# Side-chain replacements in an antibody Fv against the p47 UBX domain

The target is the UBX domain of human NSFL1 cofactor p47.

Target sequence: ESEPTTNIQIRLADGGRLVQKFNHSHRISDIRLFIVDARPAMAATSFILMTTFPNKELADESQTLKEANLLNAVIVQR

Starting Fv, numbered sequentially along each chain: VH: QVQLQQSGPRLVRPSQTLSLTCAISGDSISTTLISESWIRQSPSRGLEWLGRTYNVGYWTNEYAVSVKSRITVNPDTSRNQFTLQLNSVTPEDTALYYCARKVIYSSGIVRYYWGQGTLVTVSS VL: QSALTQPASVSGSPGQSITISCTGTSSDIGDYDYVTWYQQHPDKAPKVLLYYVSNRPSGVSSRFSGSKSGNTASLTISGLQAEDQADYHCSSYHIFSRYVFGGGTKLTVL

Backbone model:
């Protein structure tokens, strides 16, 4: 019994980069939590998560990574 | 000063529902970037995470596989508390139950709070 | 049968440094940076010492530090004090959206 996983690259607003494995069933909000855990100072900062190619805001953070077609994606914090 | 105060029964019969409440004072449950968990501890199995409810702009839940079919964790923003409901209990659910809260404040400060613990015995 | 392996006991003298290990699989520890360490004195609730492998919550002494290498996370306590005598637990965020705990380590300060 296993759940499929994917690697997500996150380009941070400060120019840094995180790479982390997530489940397909994890949600975009789990990426937000991961960023804030890695950079707690960003809890005070309003930021959005976006894709590139196409440039698109990930507005519905309740979607799973699979539902949002984010498998192996690069996600940008702005 | 933030405190978590637990309440609920200490004795529950097999097949009944175990309900516990964790009331928060000195802080609001509506604070963003929070996680409200239930964890239990027994001599035979040690610490065991049961589940959580958490807020990242909306409330959502995660539950341990071992109890997923029987557990609900709900926030109650109007009463500034969160609850555990565990259905169809057996003696294997006898344990010391803790509520726990992780908060990431807008200042960037991260704090953890724990309730005092509630020893629940499941016995006929 | 804990998902994470910790030594059952460790001991040290006041002023020394000790390290407690917590070993899992790649799906327990290696692939994820969600390791949390807890201190528990007798008859008390656990207290979080470290989260996200090495981050200290507000109010936790800098004598506690954490690291991860491969599938093993480590808690290091420097400058041991008598009050450090307690049980220490680790947990990690499991690949299937689960938190799993180690079996705990009893630290004795000689």
């Amino acid at each position: 019994e296993s759940e499929p996983t994917t690697n997500i690259q996150i380009r941070l607003a400060d120019g840094g980069r995180l790479v982390q494995k997530f489940n397909h069933s994890h949600r975009i909000s789990d990426i937000r939590l991961f960023i804030v855990d890695a950079r707690p100072a960003m809890a005070a900062t309003s930021f959005i998560l976006m894709t590139t190619f196409p440039n698109k805001e990930l507005a519905d953070e309740s979607q799973t990574l699979k539902e949002a077609n984010l498998l192996n994606a690069v996600i940008v914090q702005r | 000063q933030v405190q978590l105060q637990q309440s609920g029964p200490r004795l529950v019969r097999p097949s009944q529902t175990l309900s516990l409440t964790c009331a928060i004072s000195g802080d609001s449950i509506s604070t963003t970037l929070i996680s409200e968990s239930w964890i239990r501890q027994s001599p035979s199995r040690g610490l065991e995470w049961l589940g959580r409810t958490y807020n990242v702009g909306y409330w959502t839940n995660e539950y341990a596989v071992s109890v997923k079919s029987r557990i609900t964790v709900n926030p109650d923003t109007s009463r500034n508390q969160f609850t555990l409901q565990l259905n169809s209990v057996t003696p294997e659910d006898t344990a010391l139950y803790y509520c726990a809260r992780k908060v990431i404040y807008s200042s960037g400060i991260v704090r953890y709070y724990w309730g005092q613990g509630t020893l629940v015995t499941v016995s006929s | 049968q804990s998902a994470l392996t910790q030594p059952a006991s460790v001991s040290g003298s006041p002023g020394q440094s000790i390290t407690i290990s917590c070993t899992g699989t790649s799906s327990d520890i290696g692939d994820y940076d969600y390791v949390t360490w807890y201190q528990q004195h007798p008859d008390k609730a656990p207290k979080v010492l470290l989260y996200y492998v090495s981050n200290r919550p507000s109010g936790v002494s800098s004598r506690f530090s954490g690291s991860k290498s491969g599938n093993t996370a480590s808690l290091t306590i420097s400058g041991l004090q008598a009050e450090d005598q307690a049980d220490y637990h680790c947990s990690s965020y499991h690949i299937f959206s689960r938190y799993v705990f180690g079996g705990g380590t009893k630290l004795t300060v000689l």

All structures and effects on binding described here are computed predictions, not measurements.

## Heavy-chain I29->G/V56->L / light-chain H94->E

Predicted affinity after these replacements is slightly improved over the starting design, and the candidate becomes the reference. In CDR-H2, heavy-chain V56 rests against target S29 and L33, whereas the longer leucine reaches R32, L33 and V36 along that helix. Nearby, heavy-chain Y58 loses contact with target S29. The other replaced positions make no steady target contact, so wider nonpolar coverage by leucine is a plausible cause, although it is not isolated.

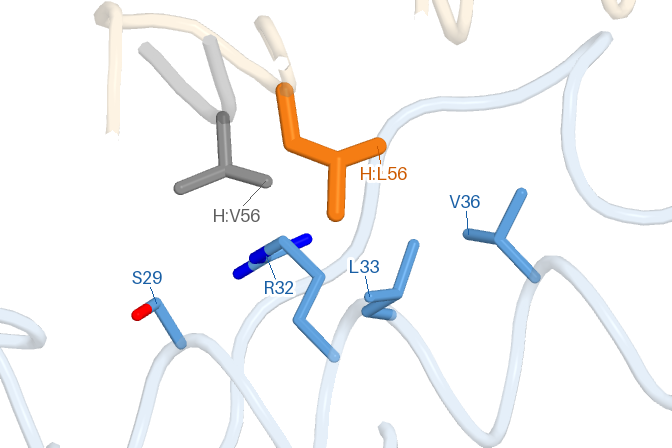
Heavy-chain V56->L, with the old side chain gray, the new one orange, and target S29, R32, L33 and V36 blue. The close-ups each come from a single predicted structure, whose polar contacts are dashed; the text follows the consensus of the predictions, so the two can differ.

## Heavy-chain I104->M/G108->F / light-chain F96->Y

With these replacements, predicted binding goes down sharply. In the reference, heavy-chain I104 lies against target V36 and P40, heavy-chain G108 grazes target P40 and A41, and light-chain F96 meets target S2 and E3. The candidate cannot be placed reliably and is dropped. Phenylalanine in place of glycine may crowd or reshape CDR-H3, but that is conjecture.

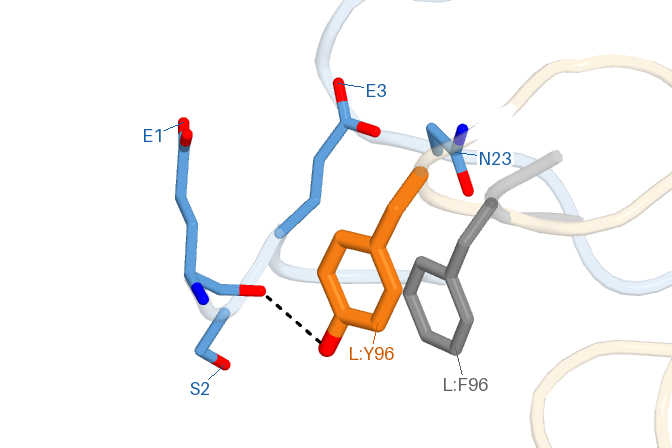
Light-chain F96->Y with target E1, S2, E3 and N23.

## Heavy-chain L33->I / light-chain Y51->F/I95->E

According to the structural model, this combination greatly decreases binding, so the reference stands. Beforehand, light-chain I95 sits against target T5, K21, F22 and N23, heavy-chain L33 touches target L33, and light-chain Y51 has no steady contact. No dependable binding geometry emerges afterward. Partly burying a charge at light-chain position 95 could be costly, though the other replacements may contribute.

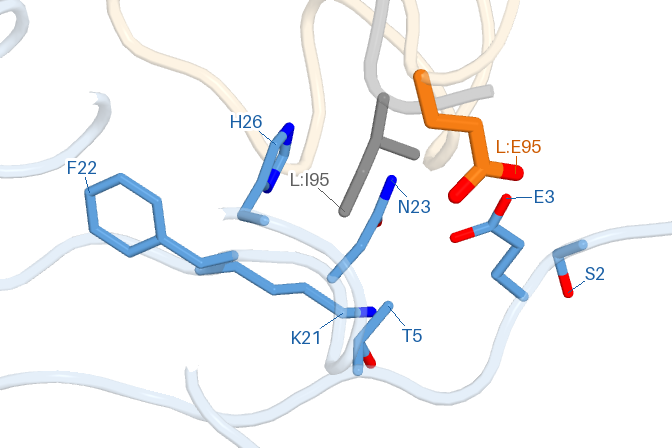
Light-chain I95->E with target residues including T5, K21, F22 and N23.

## Heavy-chain T32->Y/T60->S/S106->R

The predicted outcome for this candidate is a gain of affinity, and all three replacements are carried forward. Heavy-chain T32 contacts only target A43. Tyrosine gives up a hydrogen bond to that residue's backbone, but covers both V36 and A43 and hydrogen-bonds to target R32. Heavy-chain position 106 goes from brushing target A44 to a backbone-to-backbone hydrogen bond with it, while position 60 stays off the interface. The Fv also shifts on the target, which further complicates assigning credit.

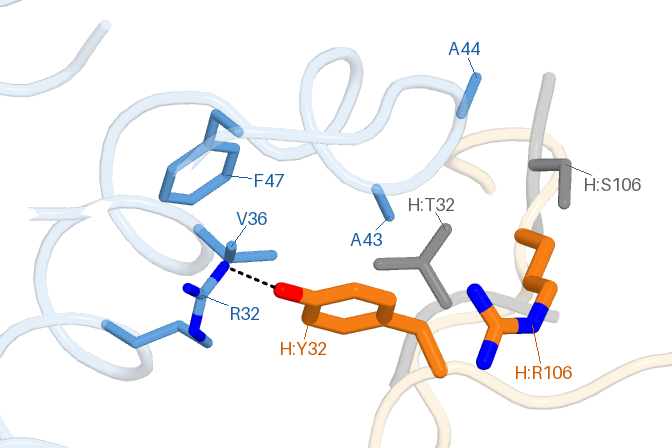
Heavy-chain T32->Y/S106->R with target R32, V36, A43, A44 and F47.

## Heavy-chain R106->S

The thing to know about this reversion is that it leaves the modelled interaction about as strong as before. Serine keeps the backbone hydrogen bond to target A44, suggesting that the preceding gain owes little to the arginine side chain. The reference retains heavy-chain R106.

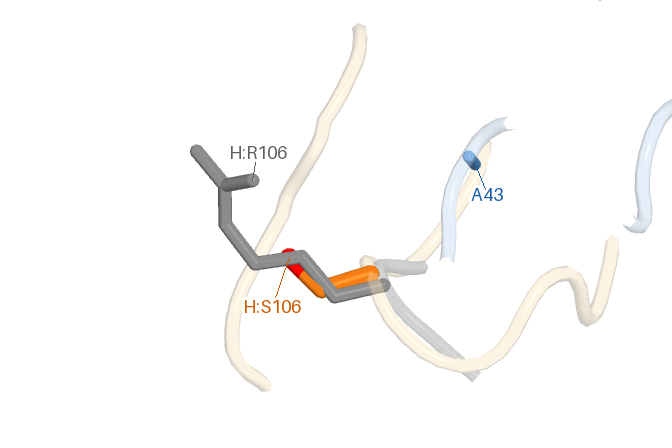
Heavy-chain R106->S with target A43.

## Heavy-chain I104->F / light-chain D31->K/I95->Y

Set against the reference, this candidate's computed affinity comes out far behind, and it is discarded. In the reference, light-chain D31 forms a salt bridge with target K21, heavy-chain I104 contacts target V36, and light-chain I95 only skims the surface. Lysine would be expected to repel target K21, and the larger rings may fit poorly, but the new complex is too uncertain to distinguish these explanations.

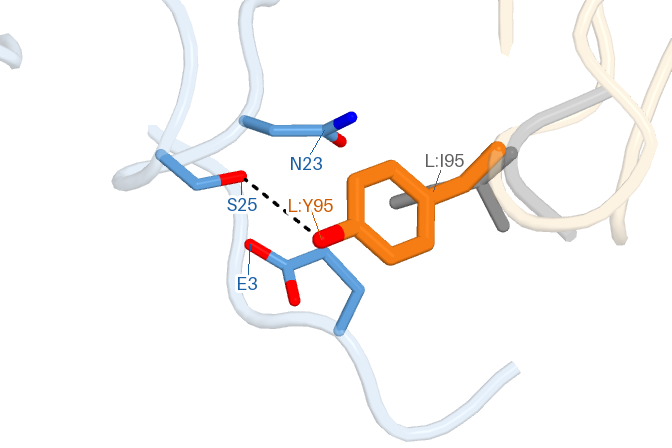
Light-chain I95->Y with target E3, N23 and S25, the old binder overlaid on the new pose.

## Heavy-chain R106->E / light-chain D33->N/R98->K

Predicted affinity after these replacements is probably reduced, and the reference is kept. Heavy-chain E106 preserves the backbone bond to target A44, light-chain position 33 still grazes target Q20, and light-chain position 98 remains without a steady partner. Some contacts even appear elsewhere, so the contacts do not explain the result.

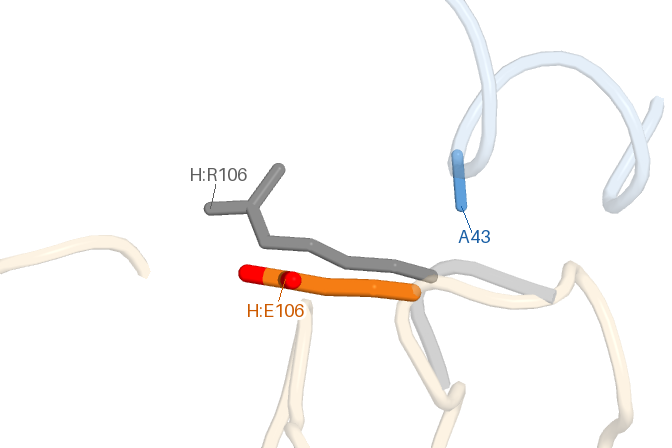
Heavy-chain R106->E with target A43.

## Heavy-chain Y32->D / light-chain Y34->V/R98->H

For this combination, computed binding falls steeply, and nothing is adopted. The replacements remove the heavy-chain ring covering target V36 and A43 and the light-chain ring lying against target F34; light-chain R98 has no steady contact to lose. Loss of aromatic packing is a reasonable inference, though there is no trustworthy new pose to confirm it.

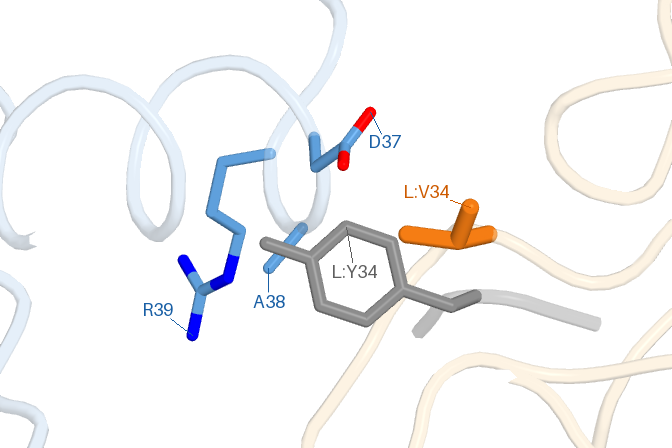
Light-chain Y34->V with target D37, A38 and R39, the old binder overlaid on the new pose.

## Heavy-chain L56->V/R106->K / light-chain R98->K

According to the model, this candidate probably decreases binding, leaving the reference in place. Heavy-chain L56 spans target S29, R32 and L33, whereas valine only just reaches S29. Heavy-chain K106 keeps the backbone bond to target A44, and light-chain K98 stays off the interface, making the shorter valine the likeliest cause.

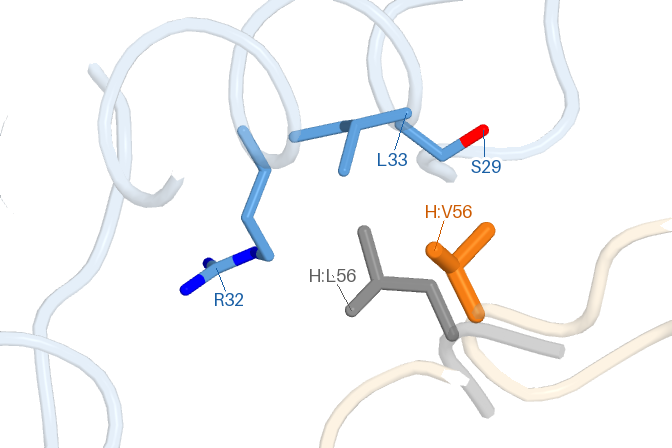
Heavy-chain L56->V with target S29, R32 and L33.

## Heavy-chain Y32->L/Y54->K / light-chain Y93->S

The predicted outcome here is essentially no change in affinity, so the reference holds. Heavy-chain L32 still covers target V36 and A43 but cannot keep tyrosine's hydrogen bond to target R32. Heavy-chain K54 turns a hydrogen bond with target D30 into a salt bridge and touches target L33. Light-chain S93 exchanges contact with target H26 for a backbone hydrogen bond to target Q20. Gains and losses may cancel.

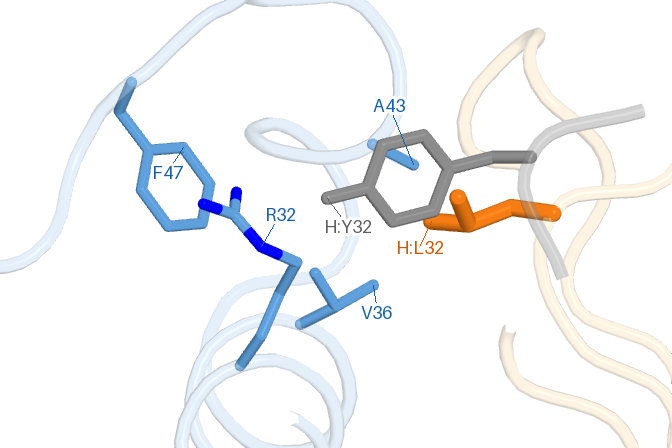
Heavy-chain Y32->L with target R32, V36, A43 and F47.

## Heavy-chain G29->L/L56->V / light-chain D31->S

The main point about this set is that it weakens the predicted interaction, and it is not retained. Light-chain S31 offers target K21 a neutral hydrogen bond in place of a salt bridge. Heavy-chain V56 loses leucine's contact with target R32, and heavy-chain Y32 comes away from target V36 and A43. Heavy-chain position 29 remains outside the interface. Lost charge pairing and reduced packing may both contribute.

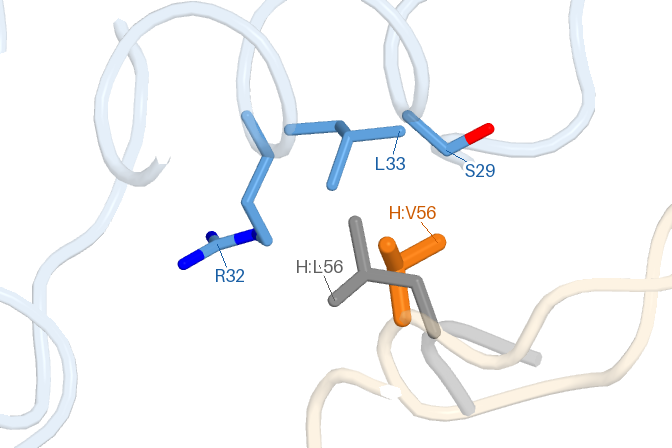
Heavy-chain L56->V beside target S29, R32 and L33.

## Heavy-chain Y58->R

Against the reference, this variant's modelled affinity probably comes out behind, so tyrosine stays. Heavy-chain Y58 lies against target S29 and S62, hydrogen-bonding to S29 and the backbone of E61 and S62. Arginine loses these contacts and sits close to target R27, and the Fv shifts. Repulsion between the positive charges may add to the cost of losing the ring.

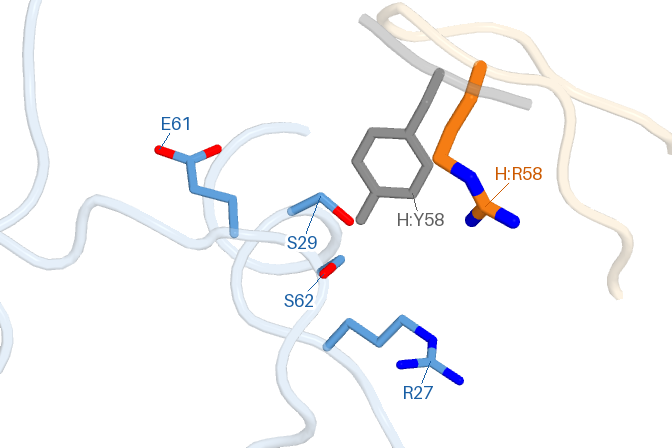
Heavy-chain Y58->R with target R27, S29, E61 and S62.

## Heavy-chain Y32->F

According to the structural model, this single replacement increases binding, and it enters the reference. Phenylalanine gives up the hydrogen bond to target R32 but nestles against target R32 and L33 as well as V36 and A43. Heavy-chain Y58 also gains contact with target R27. The largely nonpolar patch appears to reward close packing more than a hydroxyl group, which is costly to remove from water.

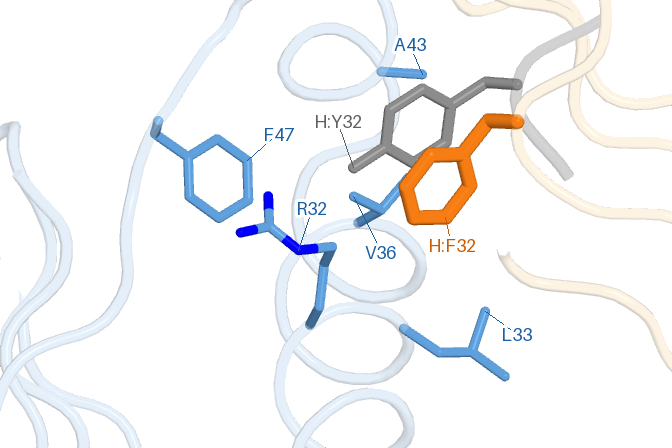
Heavy-chain Y32->F with target R32, L33, V36, A43 and F47.

## Heavy-chain F32->E/Y58->Q / light-chain Y32->W

Predicted affinity after these replacements is greatly reduced, and the reference is unchanged. Glutamate puts a charge where heavy-chain F32 covers the nonpolar patch, glutamine removes the ring beside target S29 and E61, and tryptophan enlarges the light-chain residue against target Q20 and K21. Any of these could be responsible, as the model settles on no credible complex.

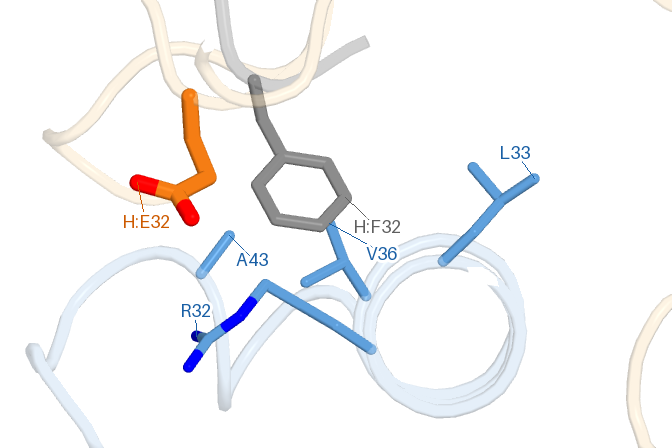
Heavy-chain F32->E with target R32, L33, V36 and A43.

## Heavy-chain I29->G/T32->F/V56->L/T60->S/S106->R / light-chain H94->E

These accumulated replacements define the best design. Its predicted binding is far better than that of the starting Fv, and its interface is modelled with moderate confidence.

Final sequence: VH: QVQLQQSGPRLVRPSQTLSLTCAISGDSGSTFLISESWIRQSPSRGLEWLGRTYNLGYWSNEYAVSVKSRITVNPDTSRNQFTLQLNSVTPEDTALYYCARKVIYRSGIVRYYWGQGTLVTVSS VL: QSALTQPASVSGSPGQSITISCTGTSSDIGDYDYVTWYQQHPDKAPKVLLYYVSNRPSGVSSRFSGSKSGNTASLTISGLQAEDQADYHCSSYEIFSRYVFGGGTKLTVL

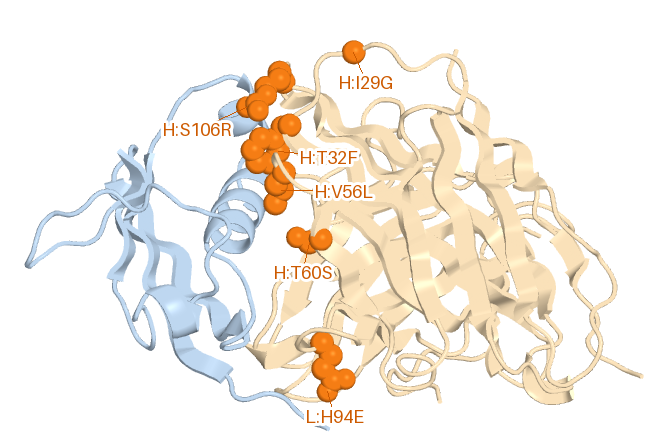
The final complex, with the target pale blue, the binder pale orange and side chains that differ from the start as orange spheres.

The predictions favor nonpolar coverage of target R32, L33, V36 and A43. Phenylalanine at heavy-chain position 32 has the clearest support, while leucine over valine at heavy-chain position 56 rests on combined replacements. Heavy-chain I104 and light-chain Y34 and Y52 extend the packing over target F34 and V36 through A38.

Around this patch, the favored design pairs light-chain D31 with target K21, heavy-chain K102 with target D37, and a hydrogen-bond donor at heavy-chain position 54 with target D30. Tyrosine is probably preferable to arginine at heavy-chain position 58, near target R27. Heavy-chain position 106 bonds through its backbone and accepts serine or arginine.

The predictions disfavor candidates that put an acid at heavy-chain position 32, remove the acid facing target K21, or alter several packing residues at once toward charge or bulk, although each of these warnings comes from replacements made together.